An arginine on one of the target's helices stands out at this site, pairing with aspartates of the starting antibody beside a stretch of nonpolar and aromatic residues. The target is an HTH araC/xylS-type domain-containing protein from Prauserella muralis, possibly just one domain of it. Structures and binding effects here are computed, and however believable, none has been measured.

Target: MSAMIGKDCGQPAVVLRAVRLMERDPRLGTEKLNALLREAGVGRAVFDDEFALYVGMAPYEYLRVLRLSQVHAELAAARPERTRPEAVARRWGFRYGTAFVRWYSQQFAELPAQTLRG

Starting Fv: VH: EVQLVESGGGLVQPGRSLRLSCAASGFTFFFYSMHWVRQVPGKGLEWVSGITHDSDEIGYVKSVKGRFTISRDNAKNSLYLQMNSLRAEDTALYYCVKLNKLLPSPPTGLSWGQGTLVTVSS VL: DIQMTQSPSTLSASVGDRVTITCRASQSIGNNLAWYQQKPGKAPKFLIYKASRLRRGTPSRFSGSGDGTEFSLTISSLQPDDFATYYCLELSDVALTFGQGTKVEIK

Here is the predicted structure of the unmutated complex.
């Protein structure tokens, strides 16, 4: 059992730092993540294992979830007549195709067009 | 299927402590802010406390601030409520509640457990 | 501190009646308001979010309106299944603010 220090005992500090960095920058590149890991003195394999345990998925999957959430938020706020889902998806690093639609519908239980029409 | 299973309730004397637990399954626990909500039988719902996915932000209703501590263990998919200095007015059914909100999307609702009963009585 | 005030506290109605429940927030919450239904001994059931959007599975006789501080829930033709207590609430990551509830009873 981890000692109670700060706001959440037992959580790995490097994973939390990475999560917060990813949430601030859902298009985070490998270079910035690697810089964080070097600063913390944590190897990539150890980080990946701890991240998967704590977050429940791989880092690249979490970044995809965050970018999909940005697409959803933009579509939900958009005017349907002025917005193309394809353009919104590209802004967040997706090619609009069967893989993107599958990921999106798995996450939100609806299609991008449905989110847009509200 | 989302499942939230509360435990740790019981009968205690005023001034004593209890720790509530909530085991979560059927969803990615880390994604979601979590809450405790209580209800005195036959009365309305009262929010007690909430915690963000990464525990960076925490809220309490005024009547429990300083006495109750919410926490979560994301590796164990578990939410906790440490309840100290219990009072008769803390008697209620305590629900574990998931906020159905993925950042930055707006919330689309709540998911509820079945509740665990806390009775504070002499 | 946001407070949510519902009106009326209790409402007596017959099947087929049009029923309107109001909710007032002590400060503006935009359209960040949800409506819940609760029957005795059961977990609350989510009906409406963002003031006016029906959750999938909510019957079309339910509608919500409002923005800012004044909100309403309307049941256009009350059904036997609709006798329950209704709550408005604001949803956030670190707080859920409930109204005190409105009990809809058989006249």
């Amino acid at each position: 059992m981890s000692a109670m220090i700060g706001k959440d005992c037992g959580q790995p500090a490097v994973v939390l730092r990475a999560v917060r960095l990813m949430e601030r920058d859902p298009r985070l590149g490998t270079e910035k993540l690697n810089a964080l890991l070097r600063e913390a003195g944590v190897g990539r394999a150890v980080f990946d294992d701890e991240f998967a345990l704590y977050v429940g998925m791989a880092p690249y999957e979490y970044l995809r979830v965050l970018r999909l959430s940005q697409v959803h938020a933009e579509l939900a706020a958009a005017r349907p007549e002025r917005t193309r889902p394809e353009a919104v998806a590209r802004r967040w690093g997706f090619r609009y195709g069967t893989a993107f639609v599958r990921w999106y519908s798995q996450q939100f239980a609806e299609l991008p067009a449905q989110t847009l029409r509200g | 299927e989302v499942q939230l299973v509360e435990s740790g309730g019981g009968l205690v004397q005023p001034g004593r402590s209890l720790r509530l637990s909530c085991a979560a399954s059927g969803f990615t626990f880390f994604f979601y802010s979590m809450h405790w909500v209580r209800q005195v039988p036959g009365k309305g719902l009262e929010w007690v406390s909430g915690i963000t996915h990464d525990s960076d932000e925490i809220g309490y209703v005024k009547s429990v601030k300083g006495r109750f501590t919410i926490s979560r263990d994301n590796a164990k998919n578990s939410l906790y409520l440490q309840m100290n200095s219990l009072r008769a007015e803390d008697t209620a059914l305590y629900y574990c509640v998931k906020l159905n909100k993925l950042l930055p999307s707006p919330p689309t609702g709540l998911s509820w457990g079945q509740g665990t009963l806390v009775t504070v009585s002499s | 501190d946001i407070q949510m005030t519902q009106s009326p506290s209790t409402l007596s109605a017959s099947v087929g009646d049009r029923v309107t429940i109001t909710c007032r927030a002590s400060q503006s919450i935009g359209n960040n308001l949800a409506w819940y239904q609760q029957k005795p001994g059961k977990a609350p059931k989510f009906l409406i979010y963002k003031a006016s959007r029906l959750r999938r599975g909510t019957p079309s006789r339910f509608s919500g309106s409002g923005d800012g501080t004044e909100f309403s829930l309307t049941i256009s033709s009350l059904q036997p299944d609709d006798f329950a207590t209704y709550y408005c609430l604001e949803l956030s990551d670190v707080a859920l603010t409930f109204g005190q509830g409105t009990k809809v009873e058989i006249k």

Numbering runs sequentially along each chain. Residues labelled VH or VL are the antibody's, and all others are the target's. Each round mutates the parent, the best design so far.

## Round 1

VH aspartate 54 to asparagine, in CDR-H2, alters a residue that forms a salt bridge with Arg20 but lies near the like-charged Glu23. VL arginine 53 to phenylalanine, in CDR-L2, replaces one that grazes Ala76.

Predicted binding is far weaker, and the parent stays. No reliable pose emerges. Asparagine may surrender the salt bridge for nothing in return, though the VL mutation could also be responsible.

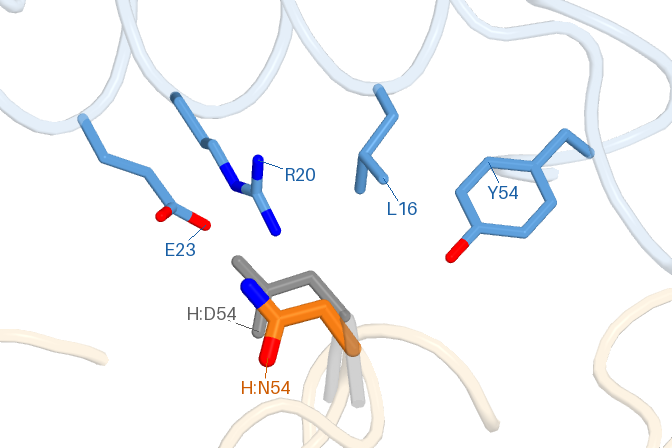
VH aspartate 54 to asparagine beside Arg20 and Glu23, with the old side chain gray, the new one orange and target residues blue. In every panel, a dashed line is a polar contact in that particular model; a bond that most other predictions lack is treated as absent in the text.

## Round 2

The mutations are VH serine 55 to glutamate, aspartate 56 to asparagine and, in CDR-H3, leucine 103 to isoleucine. The serine brushes Lys7, Asp8 and Gln11, the aspartate pairs with Lys7 and Arg20, and the leucine has a backbone hydrogen bond with Ser69.

The variant is predicted to bind about as well and is not kept. VH Glu55 finds no stable partner, and the other replacements touch only lightly. New packing of VH Thr28 on Met57 may offset the losses.

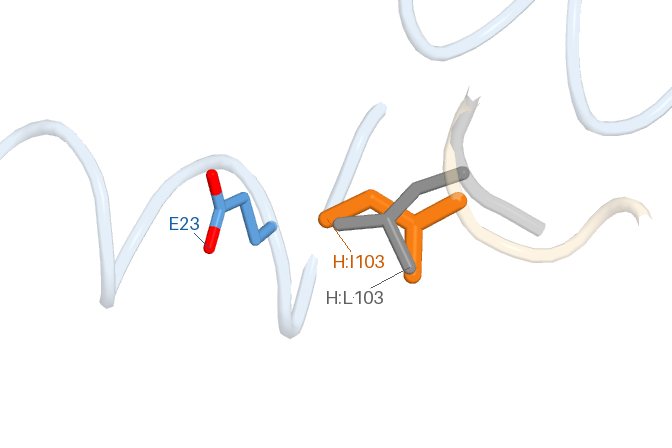
VH leucine 103 to isoleucine, shown with Glu23.

## Round 3

VH phenylalanine 31 to leucine changes a CDR-H1 residue resting on Met57, Tyr62 and Val65. With it come VH aspartate 54 to tyrosine and leucine 103 to aspartate, at the contacts with Arg20 and Ser69 respectively.

Predicted binding is essentially unchanged, so the parent stands. VH Leu31 keeps the same partners, while VH Asp103 only skims Ser69. VH Tyr54 lies against Leu16, Val19 and Arg20 and hydrogen-bonds to Glu23, suggesting that packing can stand in for charge here.

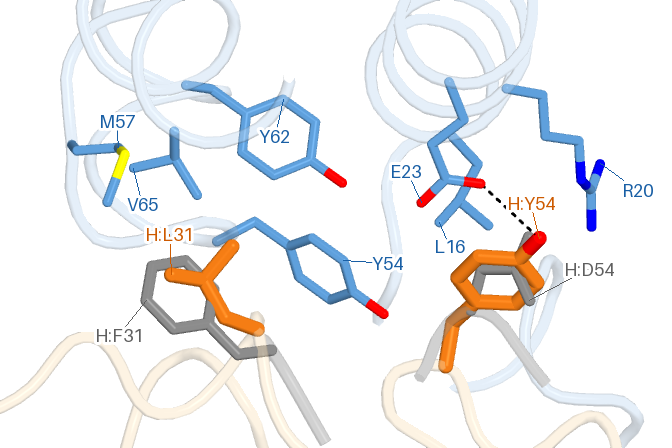
VH aspartate 54 to tyrosine and phenylalanine 31 to leucine, with Leu16, Arg20, Glu23, Met57, Tyr62 and Val65.

## Round 4

VH threonine 28 to asparagine changes a residue at the fringe of Val55 and Met57. VH aspartate 54 to leucine again removes that position's salt bridge to Arg20.

This design is predicted to bind better and becomes the parent. VH Asn28 hydrogen-bonds to the Val55 backbone and VH Leu54 packs on Val19 and Arg20, although VH Ser105 loses its packing on His72. Leucine plausibly covers nonpolar surface while removing repulsion from Glu23, but either mutation may contribute.

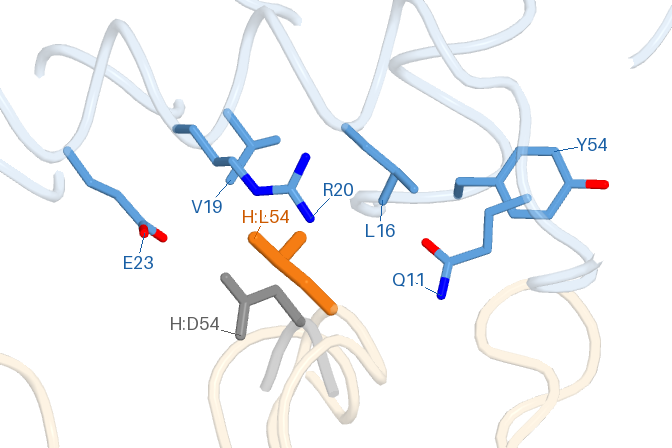
VH aspartate 54 to leucine among Leu16, Val19, Arg20 and Glu23.

## Round 5

VH proline 104 to asparagine replaces a residue lying on Ser69, Gln70 and Ala73. VL arginine 56 to tyrosine changes one with no lasting contact.

Predicted binding holds level, and neither is retained. VH Asn104 sits more loosely, whereas VL Tyr56 packs and hydrogen-bonds with Gln114. VH Leu103 also reaches Leu66, and VL Arg53 the Ala76 backbone. Gains and losses may cancel.

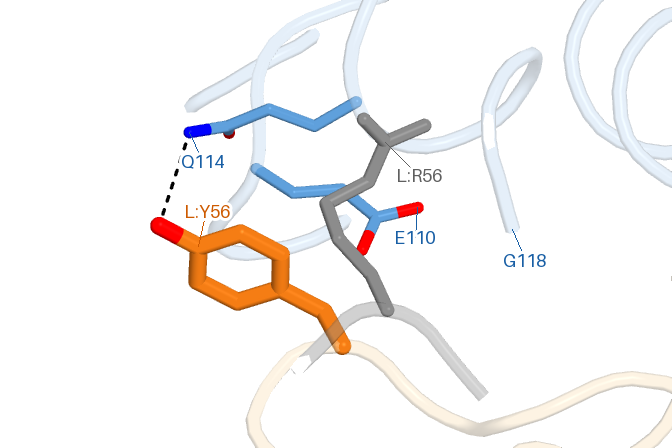
VL arginine 56 to tyrosine near Glu110, Gln114 and Gly118, with the old binder laid onto the new pose.

## Round 6

VH aspartate 56 to valine removes the remaining salt bridge to Arg20. It comes with VH serine 105 to alanine, at the edge of His72 and Ala73, and VL arginine 56 to serine, which has no regular partner.

The result is expected to be a much weaker binder, has no dependable pose and is dropped. Asparagine was tolerated at VH 56, but with VH Asp54 still present, so leaving Arg20 without any acidic partner is one possible cause.

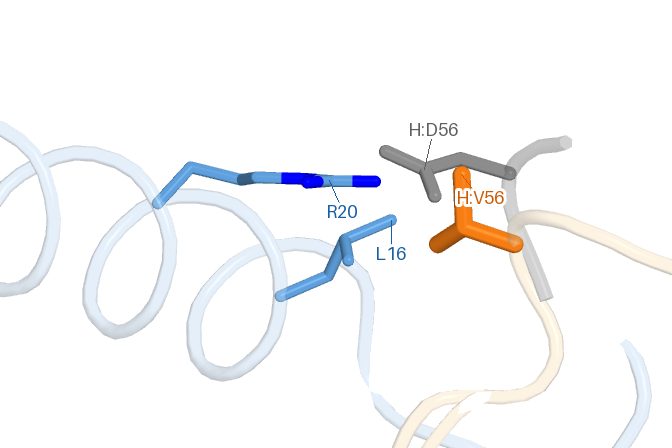
VH aspartate 56 to valine beside Leu16 and Arg20.

## Round 7

VH asparagine 28 to threonine undoes the hydrogen bond to the Val55 backbone. VH histidine 53 to isoleucine removes another, to Glu23.

Predicted binding is far weaker, and the parent remains. Losing both polar anchors may be too costly, but without a trustworthy pose the cause is unclear.

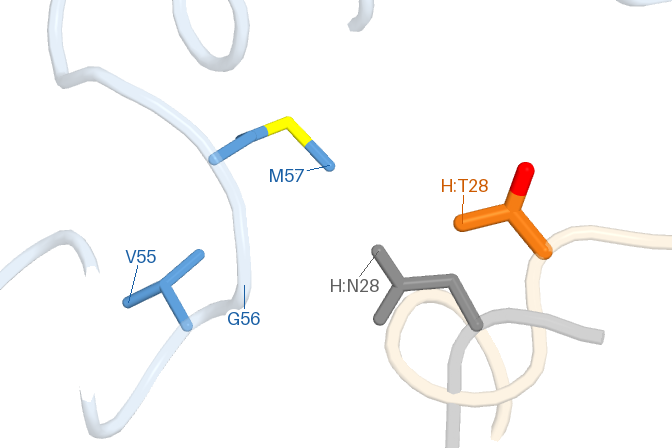
VH asparagine 28 to threonine near Val55, Gly56 and Met57.

## Round 8

VH asparagine 28 to threonine and histidine 53 to valine give up those same bonds. VH proline 104 to lysine alters the contact with Ser69, Gln70 and Ala73.

The combination is expected to be a stronger binder and becomes the parent. VH Thr28 makes only glancing contact, and VH Val53 nothing stable. VH Lys104, however, lies along Leu66, Ser69 and Gln70 with a backbone hydrogen bond to Ser69, while VH Leu103 settles on Tyr62, Val65 and Leu66. Lysine's long aliphatic stem and a better seated loop probably outweigh the lost bonds, which are evidently dispensable here.

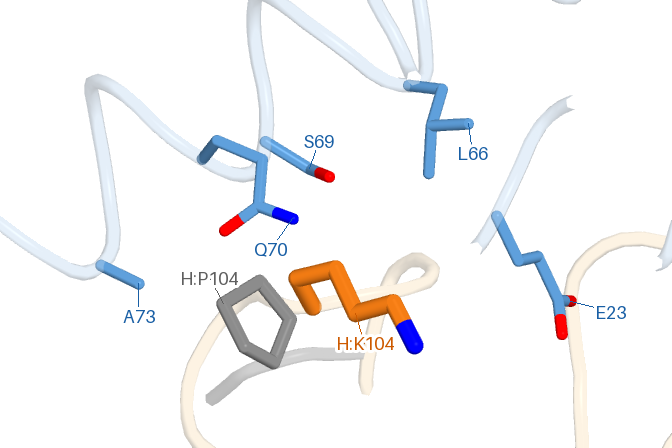
VH proline 104 to lysine with Glu23, Leu66, Ser69, Gln70 and Ala73.

## Round 9

VH phenylalanine 30 to tryptophan enlarges a ring nestled against Val19, Val55 and Tyr62. VH leucine 102 to threonine shrinks a residue on Val65, Gln107 and Phe108, and VH lysine 104 to serine shortens the one along Leu66, Ser69 and Gln70.

The variant is predicted to bind much worse and is set aside. Its pose is uncertain. Crowding at VH 30 and lost CDR-H3 packing are both plausible.

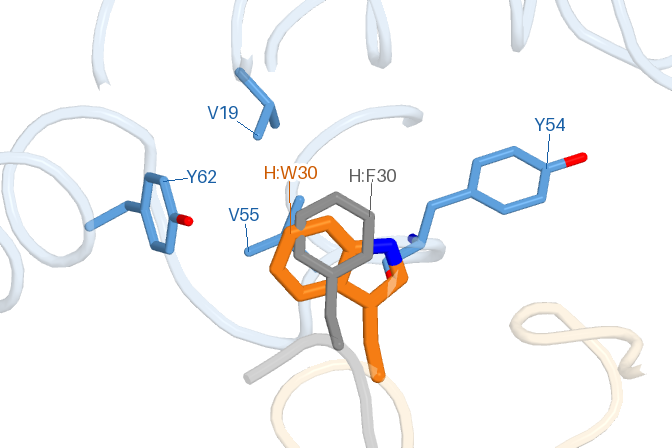
VH phenylalanine 30 to tryptophan among Val19, Tyr54, Val55 and Tyr62.

## Round 10

VH valine 53 to histidine replaces a residue without a steady partner. VH serine 55 to glycine trims one that grazes Gln11.

Predicted binding is stronger, and both carry forward. VH His53 regains the hydrogen bond to Glu23, the likeliest source of the gain. VH Gly55 makes no consistent contact, though its flexibility might help the loop turn.

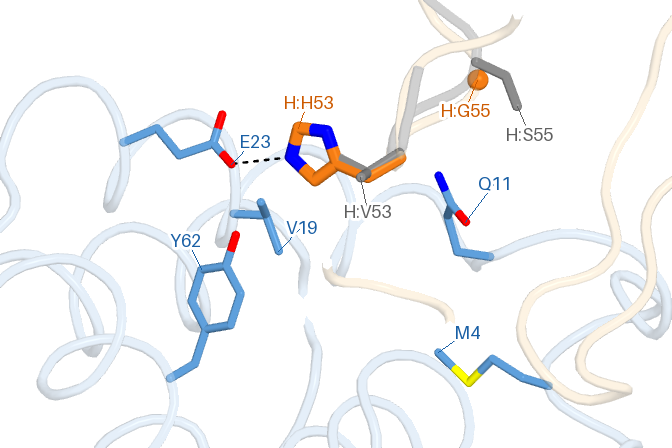
VH valine 53 to histidine and serine 55 to glycine, with Gln11, Val19, Glu23 and Tyr62.

## Round 11

VH threonine 28 to asparagine revisits the light contact with Val55 and Met57. VH phenylalanine 30 to valine removes the ring from Val19, Val55 and Tyr62.

This pair is predicted to bind far worse, so the parent stays. The pose moves: VH Val30 merely brushes Val55 and Met57, VH Asn28 bonds to Gln107, and framework VH Asn74 leaves Gln11 and Tyr54. Since asparagine at VH 28 was accommodated earlier, the missing ring is the likelier cause.

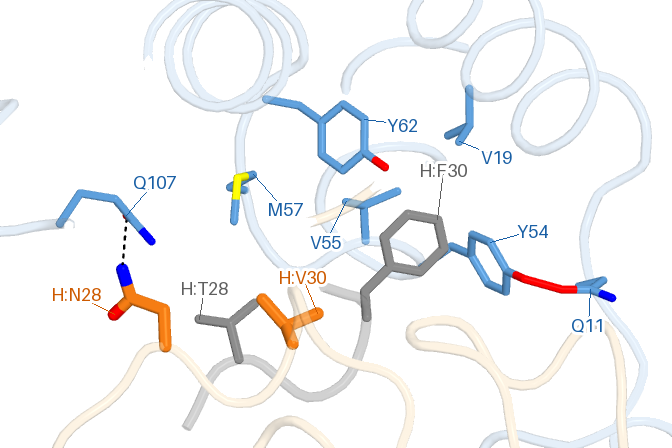
VH phenylalanine 30 to valine and threonine 28 to asparagine, with Val19, Val55, Met57, Tyr62 and Gln107.

## Round 12

CDR-H3 takes VH leucine 102 to isoleucine, lysine 104 to glycine and serine 105 to valine. The leucine contacts Val65, Gln107 and Phe108, the lysine contacts Leu66, Ser69 and Gln70, and the serine hydrogen-bonds to His72.

Predicted binding is much weaker, and none is kept. VH Ile102 misses Val65, VH Gly104 only skims Ala73, and VH Val105 touches His72 without the hydrogen bond. VH Leu103 also leaves Tyr62, so the loop seems to lose its grip on the helix.

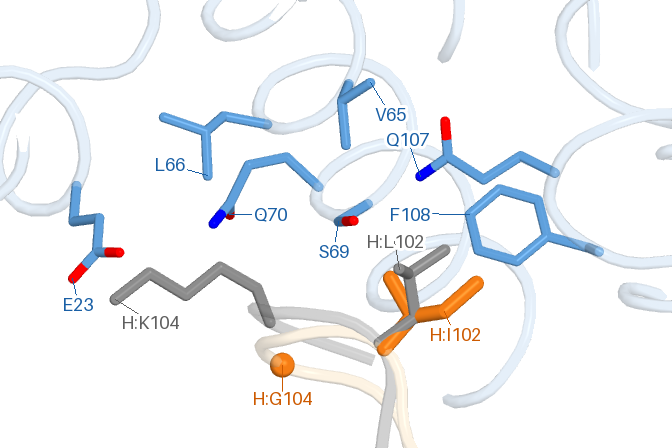
VH leucine 102 to isoleucine and lysine 104 to glycine, with Val65, Leu66, Ser69, Gln70, Gln107 and Phe108.

## Round 13

VH phenylalanine 30 to tyrosine and phenylalanine 31 to threonine alter the rings that meet Tyr62 and its nonpolar neighbours. VH proline 106 to threonine changes a residue resting on His72 and Ala73.

The design is expected to be a far weaker binder and is discarded. In a displaced pose, VH Tyr30 moves to Gly56 and Met57, VH Thr31 hardly reaches Met57, and VH His53 trades Glu23 for Tyr62. VH Thr106 gains a backbone hydrogen bond with His72. Added polarity probably suits the patch around Tyr62 poorly.

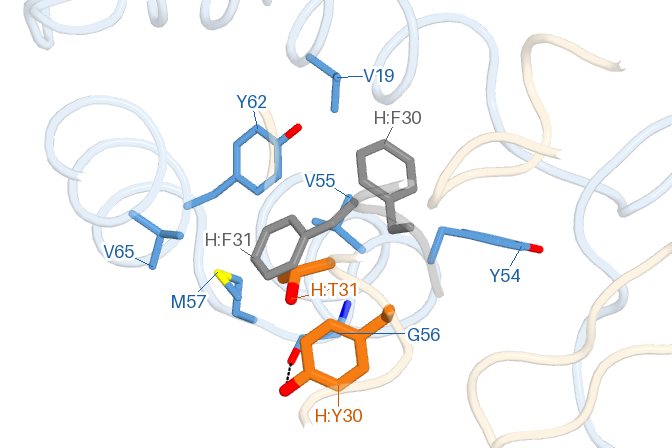
VH phenylalanine 30 to tyrosine and phenylalanine 31 to threonine, with Val19, Val55, Gly56, Met57 and Tyr62.

## Round 14

The mutations are VH phenylalanine 31 to isoleucine, on Met57, Tyr62 and Val65; VH leucine 102 to phenylalanine, on Val65, Gln107 and Phe108; and VL arginine 53 to isoleucine, which grazes Gly118.

The variant is predicted to bind far worse, leaving the parent in place. The pose slips, VH Ile31 loses Met57, VH Phe102 lies on Ser69 and Phe108 instead, and VL Ile53 has no stable contact. All the replacements are nonpolar, so shape may matter as much as hydrophobicity.

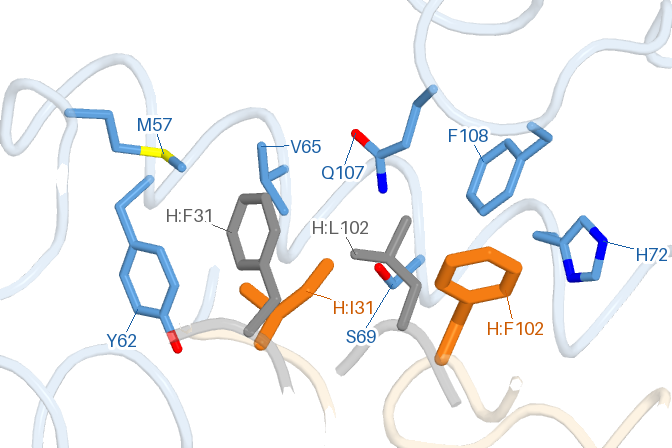
VH leucine 102 to phenylalanine and phenylalanine 31 to isoleucine, with Met57, Tyr62, Val65, Ser69, Gln107 and Phe108.

## The resulting design

The best design comes from round 10 and carries VH aspartate 54 to leucine, serine 55 to glycine and proline 104 to lysine. It is predicted to bind far better than the start, with a confidently modelled interface.

Final Fv: VH: EVQLVESGGGLVQPGRSLRLSCAASGFTFFFYSMHWVRQVPGKGLEWVSGITHLGDEIGYVKSVKGRFTISRDNAKNSLYLQMNSLRAEDTALYYCVKLNKLLKSPPTGLSWGQGTLVTVSS VL: DIQMTQSPSTLSASVGDRVTITCRASQSIGNNLAWYQQKPGKAPKFLIYKASRLRRGTPSRFSGSGDGTEFSLTISSLQPDDFATYYCLELSDVALTFGQGTKVEIK

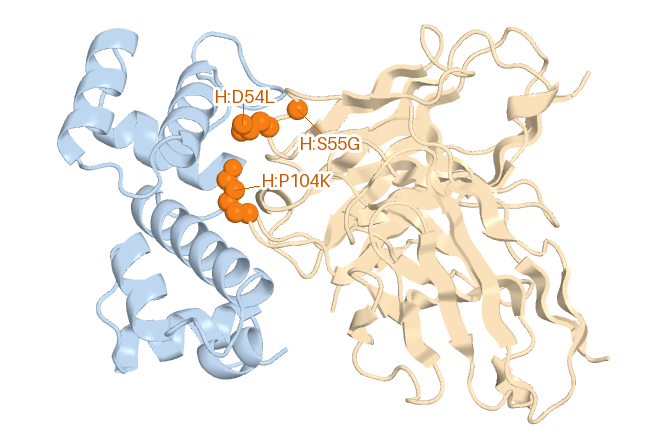
The final complex, with the target pale blue, the binder pale orange and side chains that differ from the start as orange spheres.

## What the target wants

The predictions favor a VH-led interface built on the nonpolar surface around Tyr62. Phenylalanine suits VH 30, against Val19 and Val55, and VH 31, against Met57 and Val65, where leucine also appears tolerable. In CDR-H2 they favor histidine at VH 53 for Glu23, leucine at VH 54 for Leu16 and Val19, and aspartate at VH 56 for Arg20. Framework VH Asn74 and Ala75 add contact with Tyr54.

In CDR-H3 they favor leucines at VH 102 and 103 over Val65 and its neighbours, a long lysine at VH 104 along Leu66, Ser69 and Gln70, and serine and proline at VH 105 and 106 against His72.

They disfavor replacing VH Phe30 or Leu102, putting beta-branched residues at VH 31, cutting VH 104 down to serine or glycine, and leaving Arg20 without an acidic partner. Because mutations always came in groups, each preference remains an inference.